# Mutating a nanobody against a Bacteroidota NUDIX protein

The surface this nanobody covers is a stretch of β-strand and the neighbouring C-terminal end of a NUDIX domain-containing protein from Bacteroidota. It offers leucine and aromatic side chains to pack against, with polar groups and exposed backbone around them.

Target sequence: MKYIDCVGLIVVENRELMLAFSKNKNAWYLPGGKVDAGETPLQAMQREIREELNMDLPADSLHWYYHITAPAFGENNVEMRQNCFLHQLRQTPQPSAEIGAVRFFSLETYRKEQHQVRGVLLAFEKLQQDGLVD

Starting nanobody: QVQLQESGGGLVQAGGSLRLSCAASGSDFFVIKDGWYRQAPGKQRELLASILYDGTTYYADSVKDRFTISRDNAKNTVYLQINSLKPEDTAVYYCNSLRTSEEPYKPDYWGQGTQVTVSS

Folding the sequences together gives this model.
């Protein structure tokens, strides 16, 4: 069993969760990625969002929210360990690199997608428990 | 660790109003959601109103036109204005706060409650 340390961004608007479409994985994910050697999770969150969505997120705009452990989508014997940060948008995201789109989902609309990533389903569960989404 | 303290309850005549306050103290954590609940004897605890970090509010249908939730971030205090009170509103009123970074598994914090009694 291999483990990867990751970060994920939680943006909720109008009771819907913002997800990013990975062109390589053909699936919707929390915006984010792996924590590089020598980075803190906060630094990784800032770097990933700059790379993927062309936003510079101040540290005081990122609030640790939840930790998700789930099988990595599309990989065998890999477990993702993901620190998730709550954020309120101050800019319009601009998808770039491997990200093809950004969209807000309810759990109902997410379940209609071709692929559901386990980590995203766990994020929806926590958000439902907290009353942030339906 | 966060401690929540409700105040502003008491005895009031039907048709009256009260302003409940919930002051938070302890560690300085980001507020995700604040809420007000009540529980009458022999009944389940009922969500009345909540306010999210983005200002979005929710109200239960039973109180929608009479209760107003608000938050003063500078005072770390959430309020519930309760108007046009009826004897049926008699209950212990609790505040609840969901905050970041206290503990990975700690979902929320609760106050000890403040009694509201509405006489006919």
């Amino acid at each position: 069993m291999k483990y990867i340390d990751c970060v994920g961004l939680i943006v909720v608007e109008n009771r819907e969760l913002m997800l990013a479409f990975s062109k390589n994985k053909n699936a919707w994910y929390l915006p984010g990625g792996k924590v590089d050697a020598g980075e803190t999770p906060l630094q990784a969150m800032q770097r990933e969002i700059r790379e993927e969505l062309n936003m510079d997120l101040p540290a005081d705009s990122l609030h640790w929210y939840y930790h998700i452990t789930a099988p990595a989508f599309g990989e065998n014997n890999v477990e993702m360990r993901q620190n998730c940060f709550l954020h309120q948008l101050r800019q319009t995201p601009q998808p770039s690199a491997e990200i093809g789109a950004v969209r807000f989902f309810s759990l109902e609309t997410y379940r209609k997608e071709q692929h559901q990533v386990r980590g995203v389903l766990l994020a929806f569960e926590k958000l439902q428990q907290d009353g942030l989404v339906d | 660790q966060v401690q929540l303290q409700e105040s502003g309850g008491g005895l009031v005549q039907a048709g009256g109003s009260l302003r409940l306050s919930c002051a938070a103290s302890g560690s300085d954590f980001f507020v995700i959601k604040d809420g007000w609940y009540r529980q009458a004897p022999g009944k389940q605890r009922e969500l009345l109103a909540s306010i999210l970090y983005d200002g979005t509010t929710y109200y239960a249908d039973s109180v929608k036109d009479r209760f107003t939730i608000s938050r003063d971030n500078a005072k770390n205090t959430v309020y519930l204005q309760i108007n046009s009170l009826k004897p049926e509103d008699t209950a212990v009123y609790y505040c609840n706060s969901l905050r970041t970074s206290e503990e990975p598994y700690k979902p929320d914090y609760w106050g000890q409650g403040t009694q509201v009694t509405v006489s006919s």

All structures here are models, and every effect on binding is a prediction drawn from them, not a measurement. Numbering runs sequentially along each chain rather than following an antibody scheme.

At the start, the binder's CDR1 lays F30 against target H63 and L86, and I32 against target Y65, L86 and L132, while K33 hydrogen-bonds to the backbone of target D130. In CDR2, L52 touches target L132, and Y53 touches target L86 and Q88. In CDR3, L98 rests on target D130, and T100 on target H63 and W64. Every mutation is in the binder, and each mutant is built on and compared with the current lead, the best design so far.

## L52→I + P104→Y

With L52→I + P104→Y, the binder is expected to bind more tightly. In CDR2, isoleucine keeps the leucine's hydrophobic contact with target L132. In CDR3, the proline has no consistent partner, whereas tyrosine lays its ring against target W64. Binder D54 also picks up a hydrogen bond to the backbone of target N14. The aromatic contact is a plausible source of the gain, but neither mutation is tested alone. Both are carried forward.

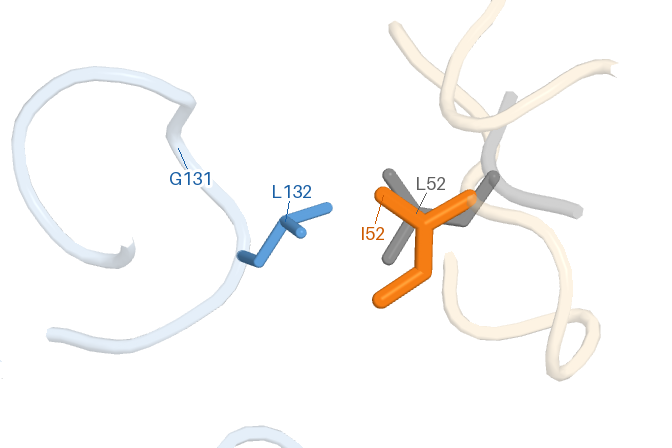
L52→I beside target G131 and L132, with the old side chain gray, the new one orange and target residues blue. Throughout, dashed lines are the polar contacts of just the one model drawn; the description keeps to bonds found in a majority of the models.

## Y105→E

In models of the complex, the Y105→E mutant binds about as favorably as the current lead. This CDR3 tyrosine only grazes target W64, and glutamate finds no regular partner, so there seems little to lose here. Binder T100 also slips off target H63, and binder Y104 off target W64, which cautions against treating either contact as essential. The lead keeps Y105.

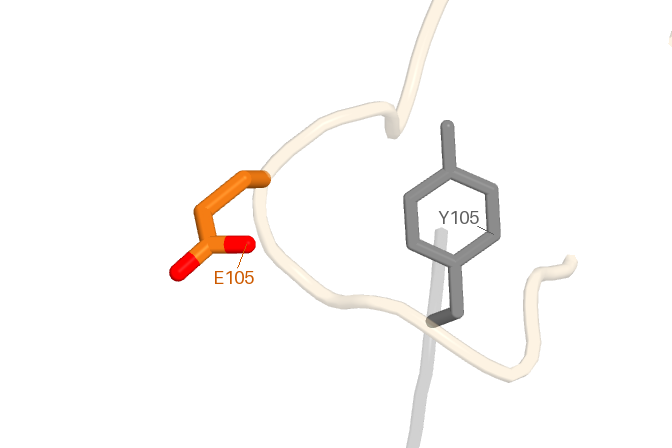
Y105→E, with the old binder overlaid on the new pose and no target residue near enough to draw.

## L98→W

L98→W in CDR3 is predicted to strongly disfavor binding. Leucine sits against target D130, but with tryptophan the binder has no reliable placement on the target. The bulky indole may not fit the space leucine fills, though an uncertain model cannot establish that. L98 stays.

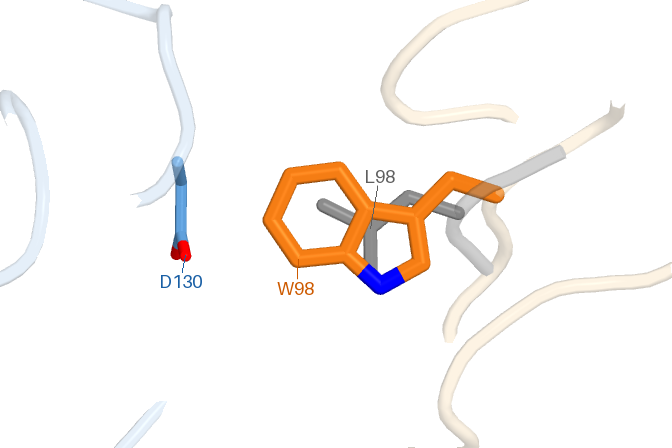
L98→W next to target D130.

## K33→R + D54→T

K33→R + D54→T likely makes a tighter binder than the current lead. In CDR1, arginine preserves the lysine's hydrogen bond to the backbone of target D130. In CDR2, position 54 gives up its bond to target N14, and the threonine instead packs against target Q88 and hydrogen-bonds to it through its own backbone.

Binder Y53 shifts too, trading a hydrogen bond to the target's V12 backbone for one to the H87 backbone, and packing on H87 and L132 in place of Q88. Binder T100 loses touch with target H63. A better-seated CDR2 could explain the gain, but the credit belongs to the pair, and both join the lead.

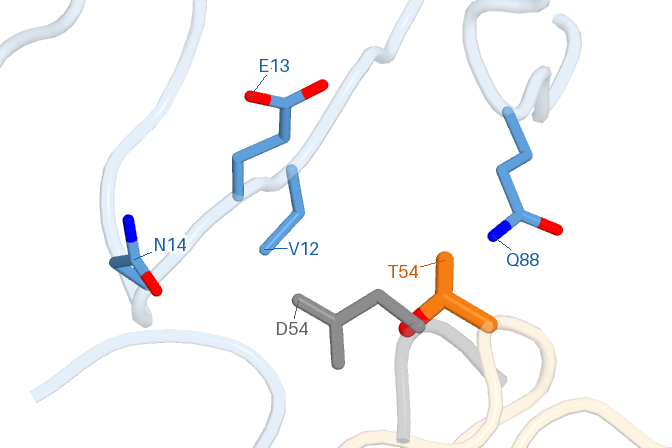
D54→T among target V12, E13, N14 and Q88.

## Y53→D

Y53→D is expected to lower affinity sharply. This CDR2 tyrosine lies against target L86, H87 and L132 and hydrogen-bonds to the H87 backbone. With aspartate, the model settles on no dependable binding position. A short, charged side chain is presumably a poor substitute for a ring among leucines. The lead is unchanged.

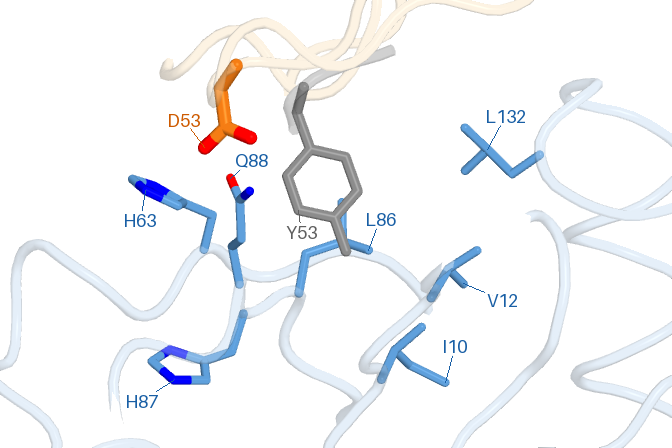
Y53→D with target I10, V12, H63, L86, H87, Q88 and L132.

## T100→D

Should T100→D be made, predicted recognition of the target deteriorates greatly. In the current lead, this CDR3 threonine hydrogen-bonds to the backbone of target W64, whereas aspartate hardly reaches that residue. Threonine can both donate a hydrogen bond and pack, while a carboxylate cannot donate and is costly to strip of water, which may account for the drop. T100 is retained.

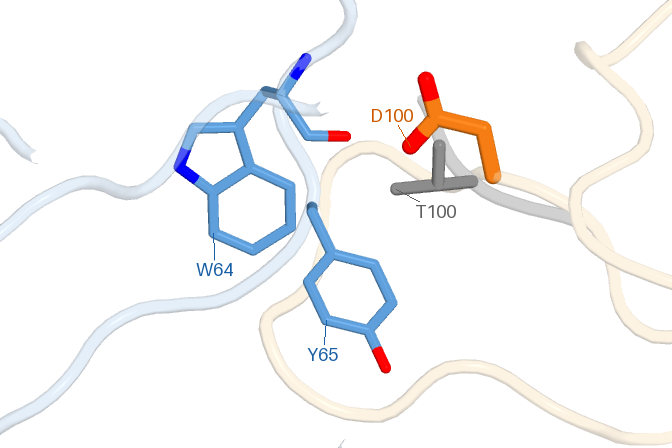
T100→D beside target W64 and Y65.

## Y58→K

With Y58→K, the binder is expected to hold the target more tightly. The CDR2 tyrosine only brushes target R15. Lysine packs along R15 and forms a salt bridge with D134, the target's last residue. That brings two positive charges close together, but the salt bridge and packing apparently outweigh the repulsion. K58 enters the lead.

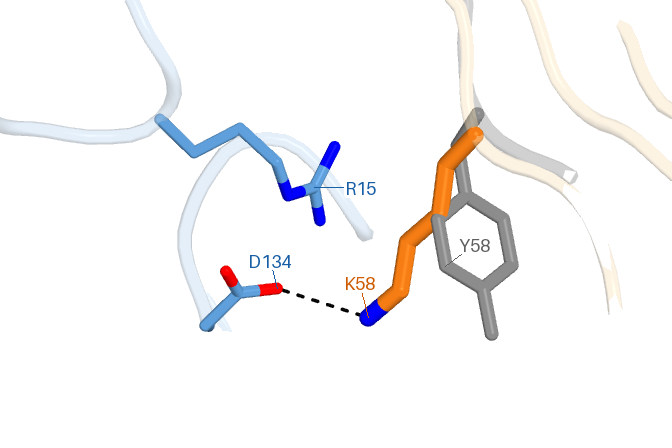
Y58→K with target R15 and D134.

## L98→F + E103→I

The modelled L98→F + E103→I mutant binds far less favorably than the current lead. Both positions are in CDR3. Phenylalanine still rests on target D130, as leucine does, but isoleucine loses the glutamate's packing against target W64. Either mutation could be responsible, although the tryptophan result at 98 makes an aromatic ring there suspect. Neither is kept.

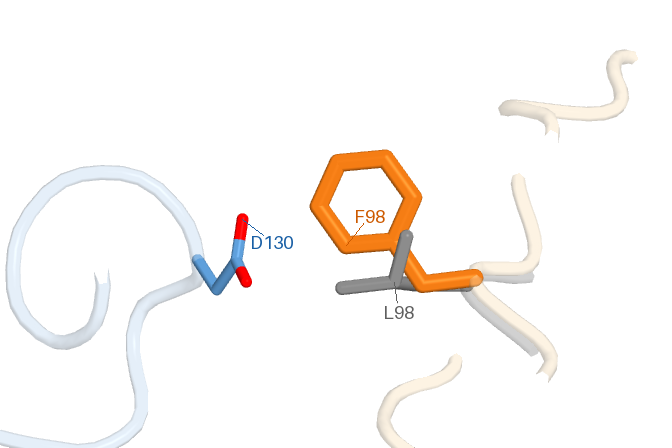
L98→F against target D130.

## F30→L + Y53→H

F30→L + Y53→H is predicted to weigh heavily against binding. In the lead, CDR1's F30 touches target H63, and CDR2's Y53 spans target V12, L86, H87 and L132. The mutant yields no trustworthy complex, so its contacts cannot be read. Histidine is smaller and more polar than tyrosine and may cover that patch poorly, but the loss of the F30 ring could contribute too. Both are dropped.

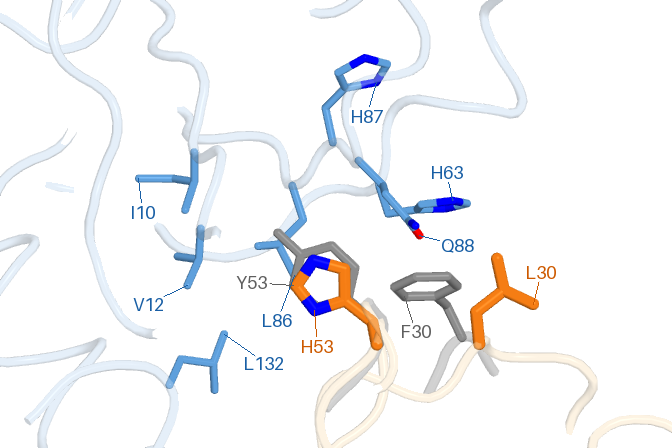
Y53→H and F30→L with target I10, V12, H63, L86, H87, Q88 and L132.

## I52→G

I52→G likely makes a much looser binder. Isoleucine packs against target L132, while with glycine the nanobody docks differently and position 52 only skims target E13 and N14. Leucine and isoleucine both make the L132 contact, so an aliphatic side chain here probably helps hold CDR2 in place. Glycine's flexibility may add to the cost. I52 stays.

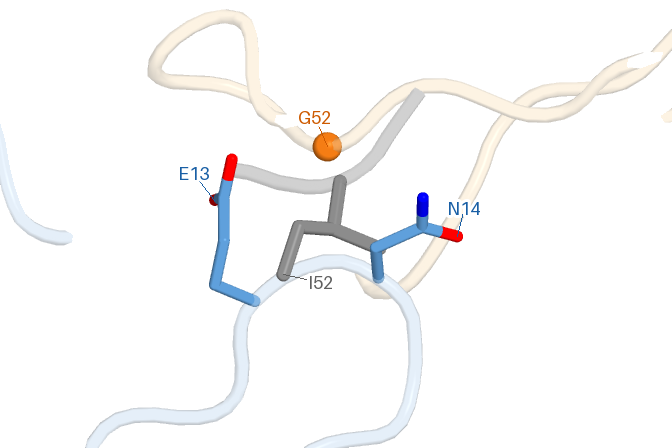
I52→G near target E13 and N14, with the old binder overlaid on the new pose.

## Y53→Q

Y53→Q is expected to cut affinity severely. The tyrosine's packing and its hydrogen bond to target H87 give way to a complex that cannot be modelled with confidence. Glutamine is neutral and can hydrogen-bond, so charge alone is unlikely to explain the aspartate result. Both lack the broad aromatic face. The lead keeps its tyrosine.

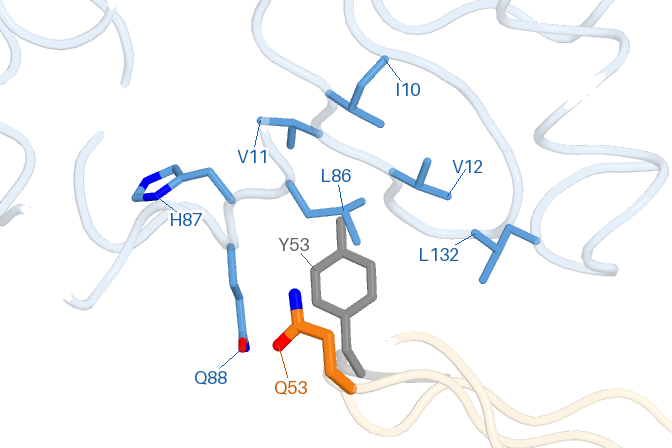
Y53→Q with target I10, V11, V12, L86, H87, Q88 and L132.

## Y53→M

If Y53→M is made, computed recognition of the target falls steeply. Methionine still reaches target L86 and L132, but loses the packing on V12 and H87 and the hydrogen bond to the H87 backbone. Hydrophobicity seems to do only part of the job, with tyrosine's shape and hydrogen bonding supplying the rest. Methionine is not adopted.

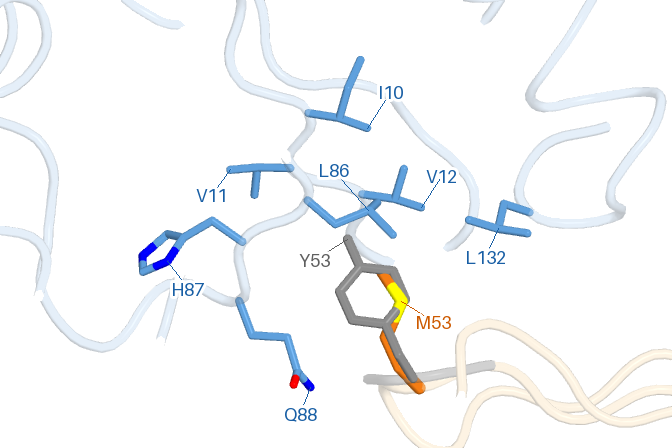
Y53→M with target I10, V11, V12, L86, H87, Q88 and L132.

## T100→W

With T100→W, the binder is expected to bind less tightly. Tryptophan packs against target W64, as threonine does in this lead, and binder F30 gains contact with target L86. These contacts do not explain the loss. Taken with aspartate, the result suggests that this CDR3 site prefers something small and uncharged, so T100 remains.

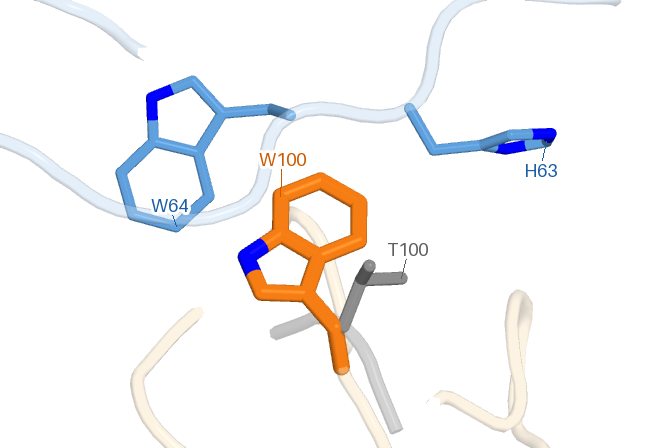
T100→W beside target H63 and W64.

## Y53→V + T54→S

In the models, the Y53→V + T54→S mutant binds much less favorably than the current lead, and no convincing arrangement of the complex emerges. Valine is probably too short to span the tyrosine's patch from target V12 to L132, and serine lacks a methyl group that may help threonine pack on target Q88. The other substitutions at 53 point toward valine as the cause, but serine is not tested separately. Neither CDR2 mutation is kept.

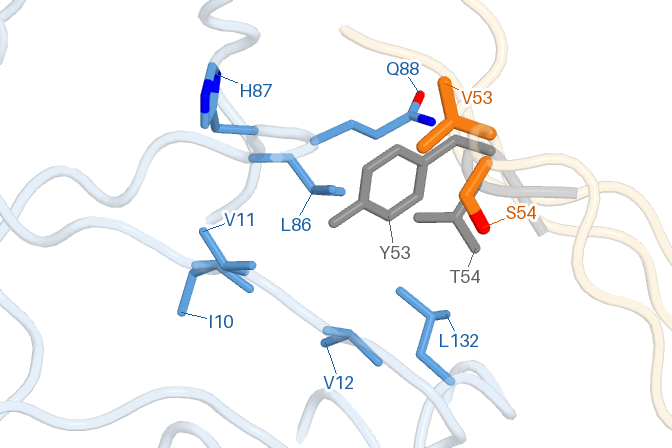
Y53→V and T54→S with target I10, V11, V12, L86, H87, Q88 and L132.

## K106→Q

K106→Q in CDR3 is predicted to favor binding. Lysine makes only glancing contact with target W64 and Y65. Glutamine packs against Y65 and hydrogen-bonds to both the Y65 backbone and target K126. Its neutral amide can donate and accept hydrogen bonds, which likely suits a spot beside a target lysine better than another positive charge does. Q106 is carried forward.

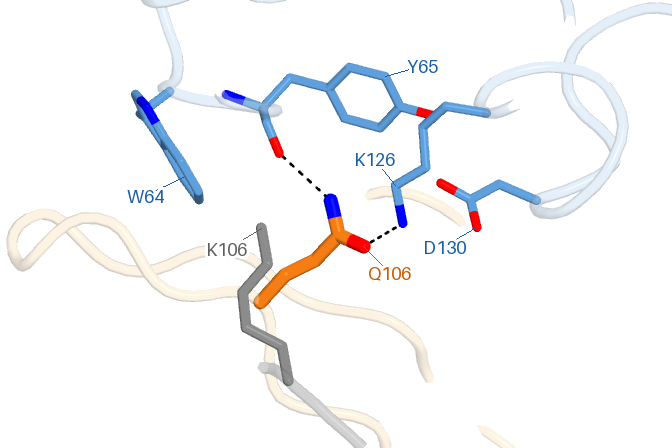
K106→Q with target W64, Y65, K126 and D130, the old binder overlaid on the new pose.

## I32→V + Y105→H

I32→V + Y105→H likely leaves the binder neither tighter nor looser. In CDR1, valine is one carbon smaller than isoleucine yet keeps the contacts with target Y65, L86 and L132. In CDR3, histidine grazes target W64 much as tyrosine does, fitting the earlier sign that position 105 is tolerant. The lead stays as it is.

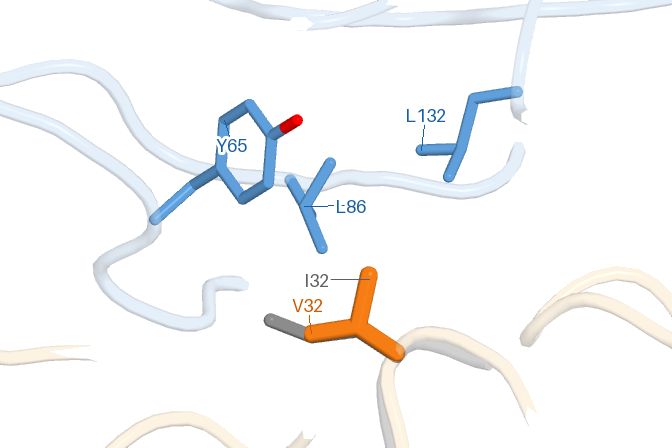
I32→V against target Y65, L86 and L132.

## F30→S

F30→S is expected to lower affinity. Serine keeps this CDR1 position in contact with target H63 and adds a hydrogen bond to it. Binder Y53 also gains a hydrogen bond to the target's V12 backbone and packing on Q88. The added contacts do not account for the outcome, but a phenyl ring may bury more surface than they make up for. F30 is retained.

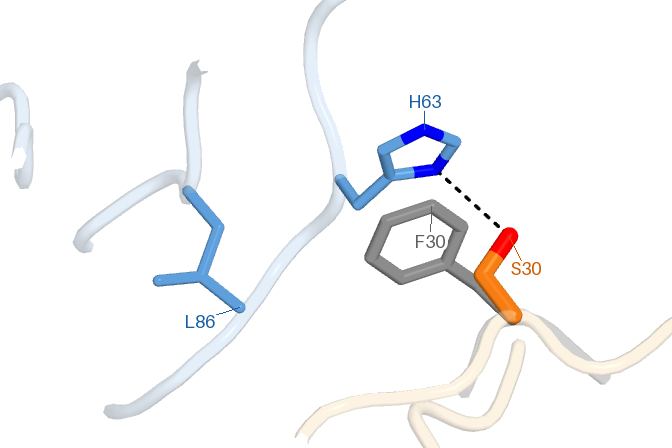
F30→S beside target H63 and L86.

## The resulting design and what the target wants

The best design carries K33→R + L52→I + D54→T + Y58→K + P104→Y + K106→Q. It is predicted to bind far better than the starting nanobody, and its interface is modelled with confidence.

Final nanobody: QVQLQESGGGLVQAGGSLRLSCAASGSDFFVIRDGWYRQAPGKQRELLASIIYTGTTKYADSVKDRFTISRDNAKNTVYLQINSLKPEDTAVYYCNSLRTSEEYYQPDYWGQGTQVTVSS

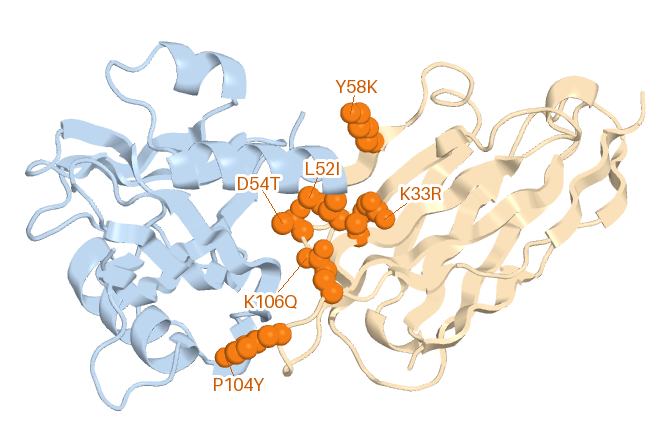
The whole final complex, with the target pale blue, the binder pale orange and side chains that differ from the start as orange spheres.

The predictions favor a hydrophobic core over target L86 and L132. Binder position 53 wants tyrosine, which covers both leucines and hydrogen-bonds to the target's H87 backbone. Beside it, 52 wants an aliphatic side chain such as isoleucine, and 32 appears to accept isoleucine or valine. Phenylalanine suits 30, against target H63, and leucine suits 98, against target D130.

Around that core, the models favor well-matched polar groups: lysine at 58 for target D134, glutamine at 106 for target Y65 and K126, and threonine at 100 for target W64. Arginine at 33, threonine at 54 and tyrosine at 104 belong to favorable pairs of mutations, so their individual worth is unknown. Position 105 seems to matter little.

On these predictions, avoid replacing Y53, removing the side chain at 52, putting aromatic bulk at 98, placing aspartate or tryptophan at 100, or shrinking F30 to serine.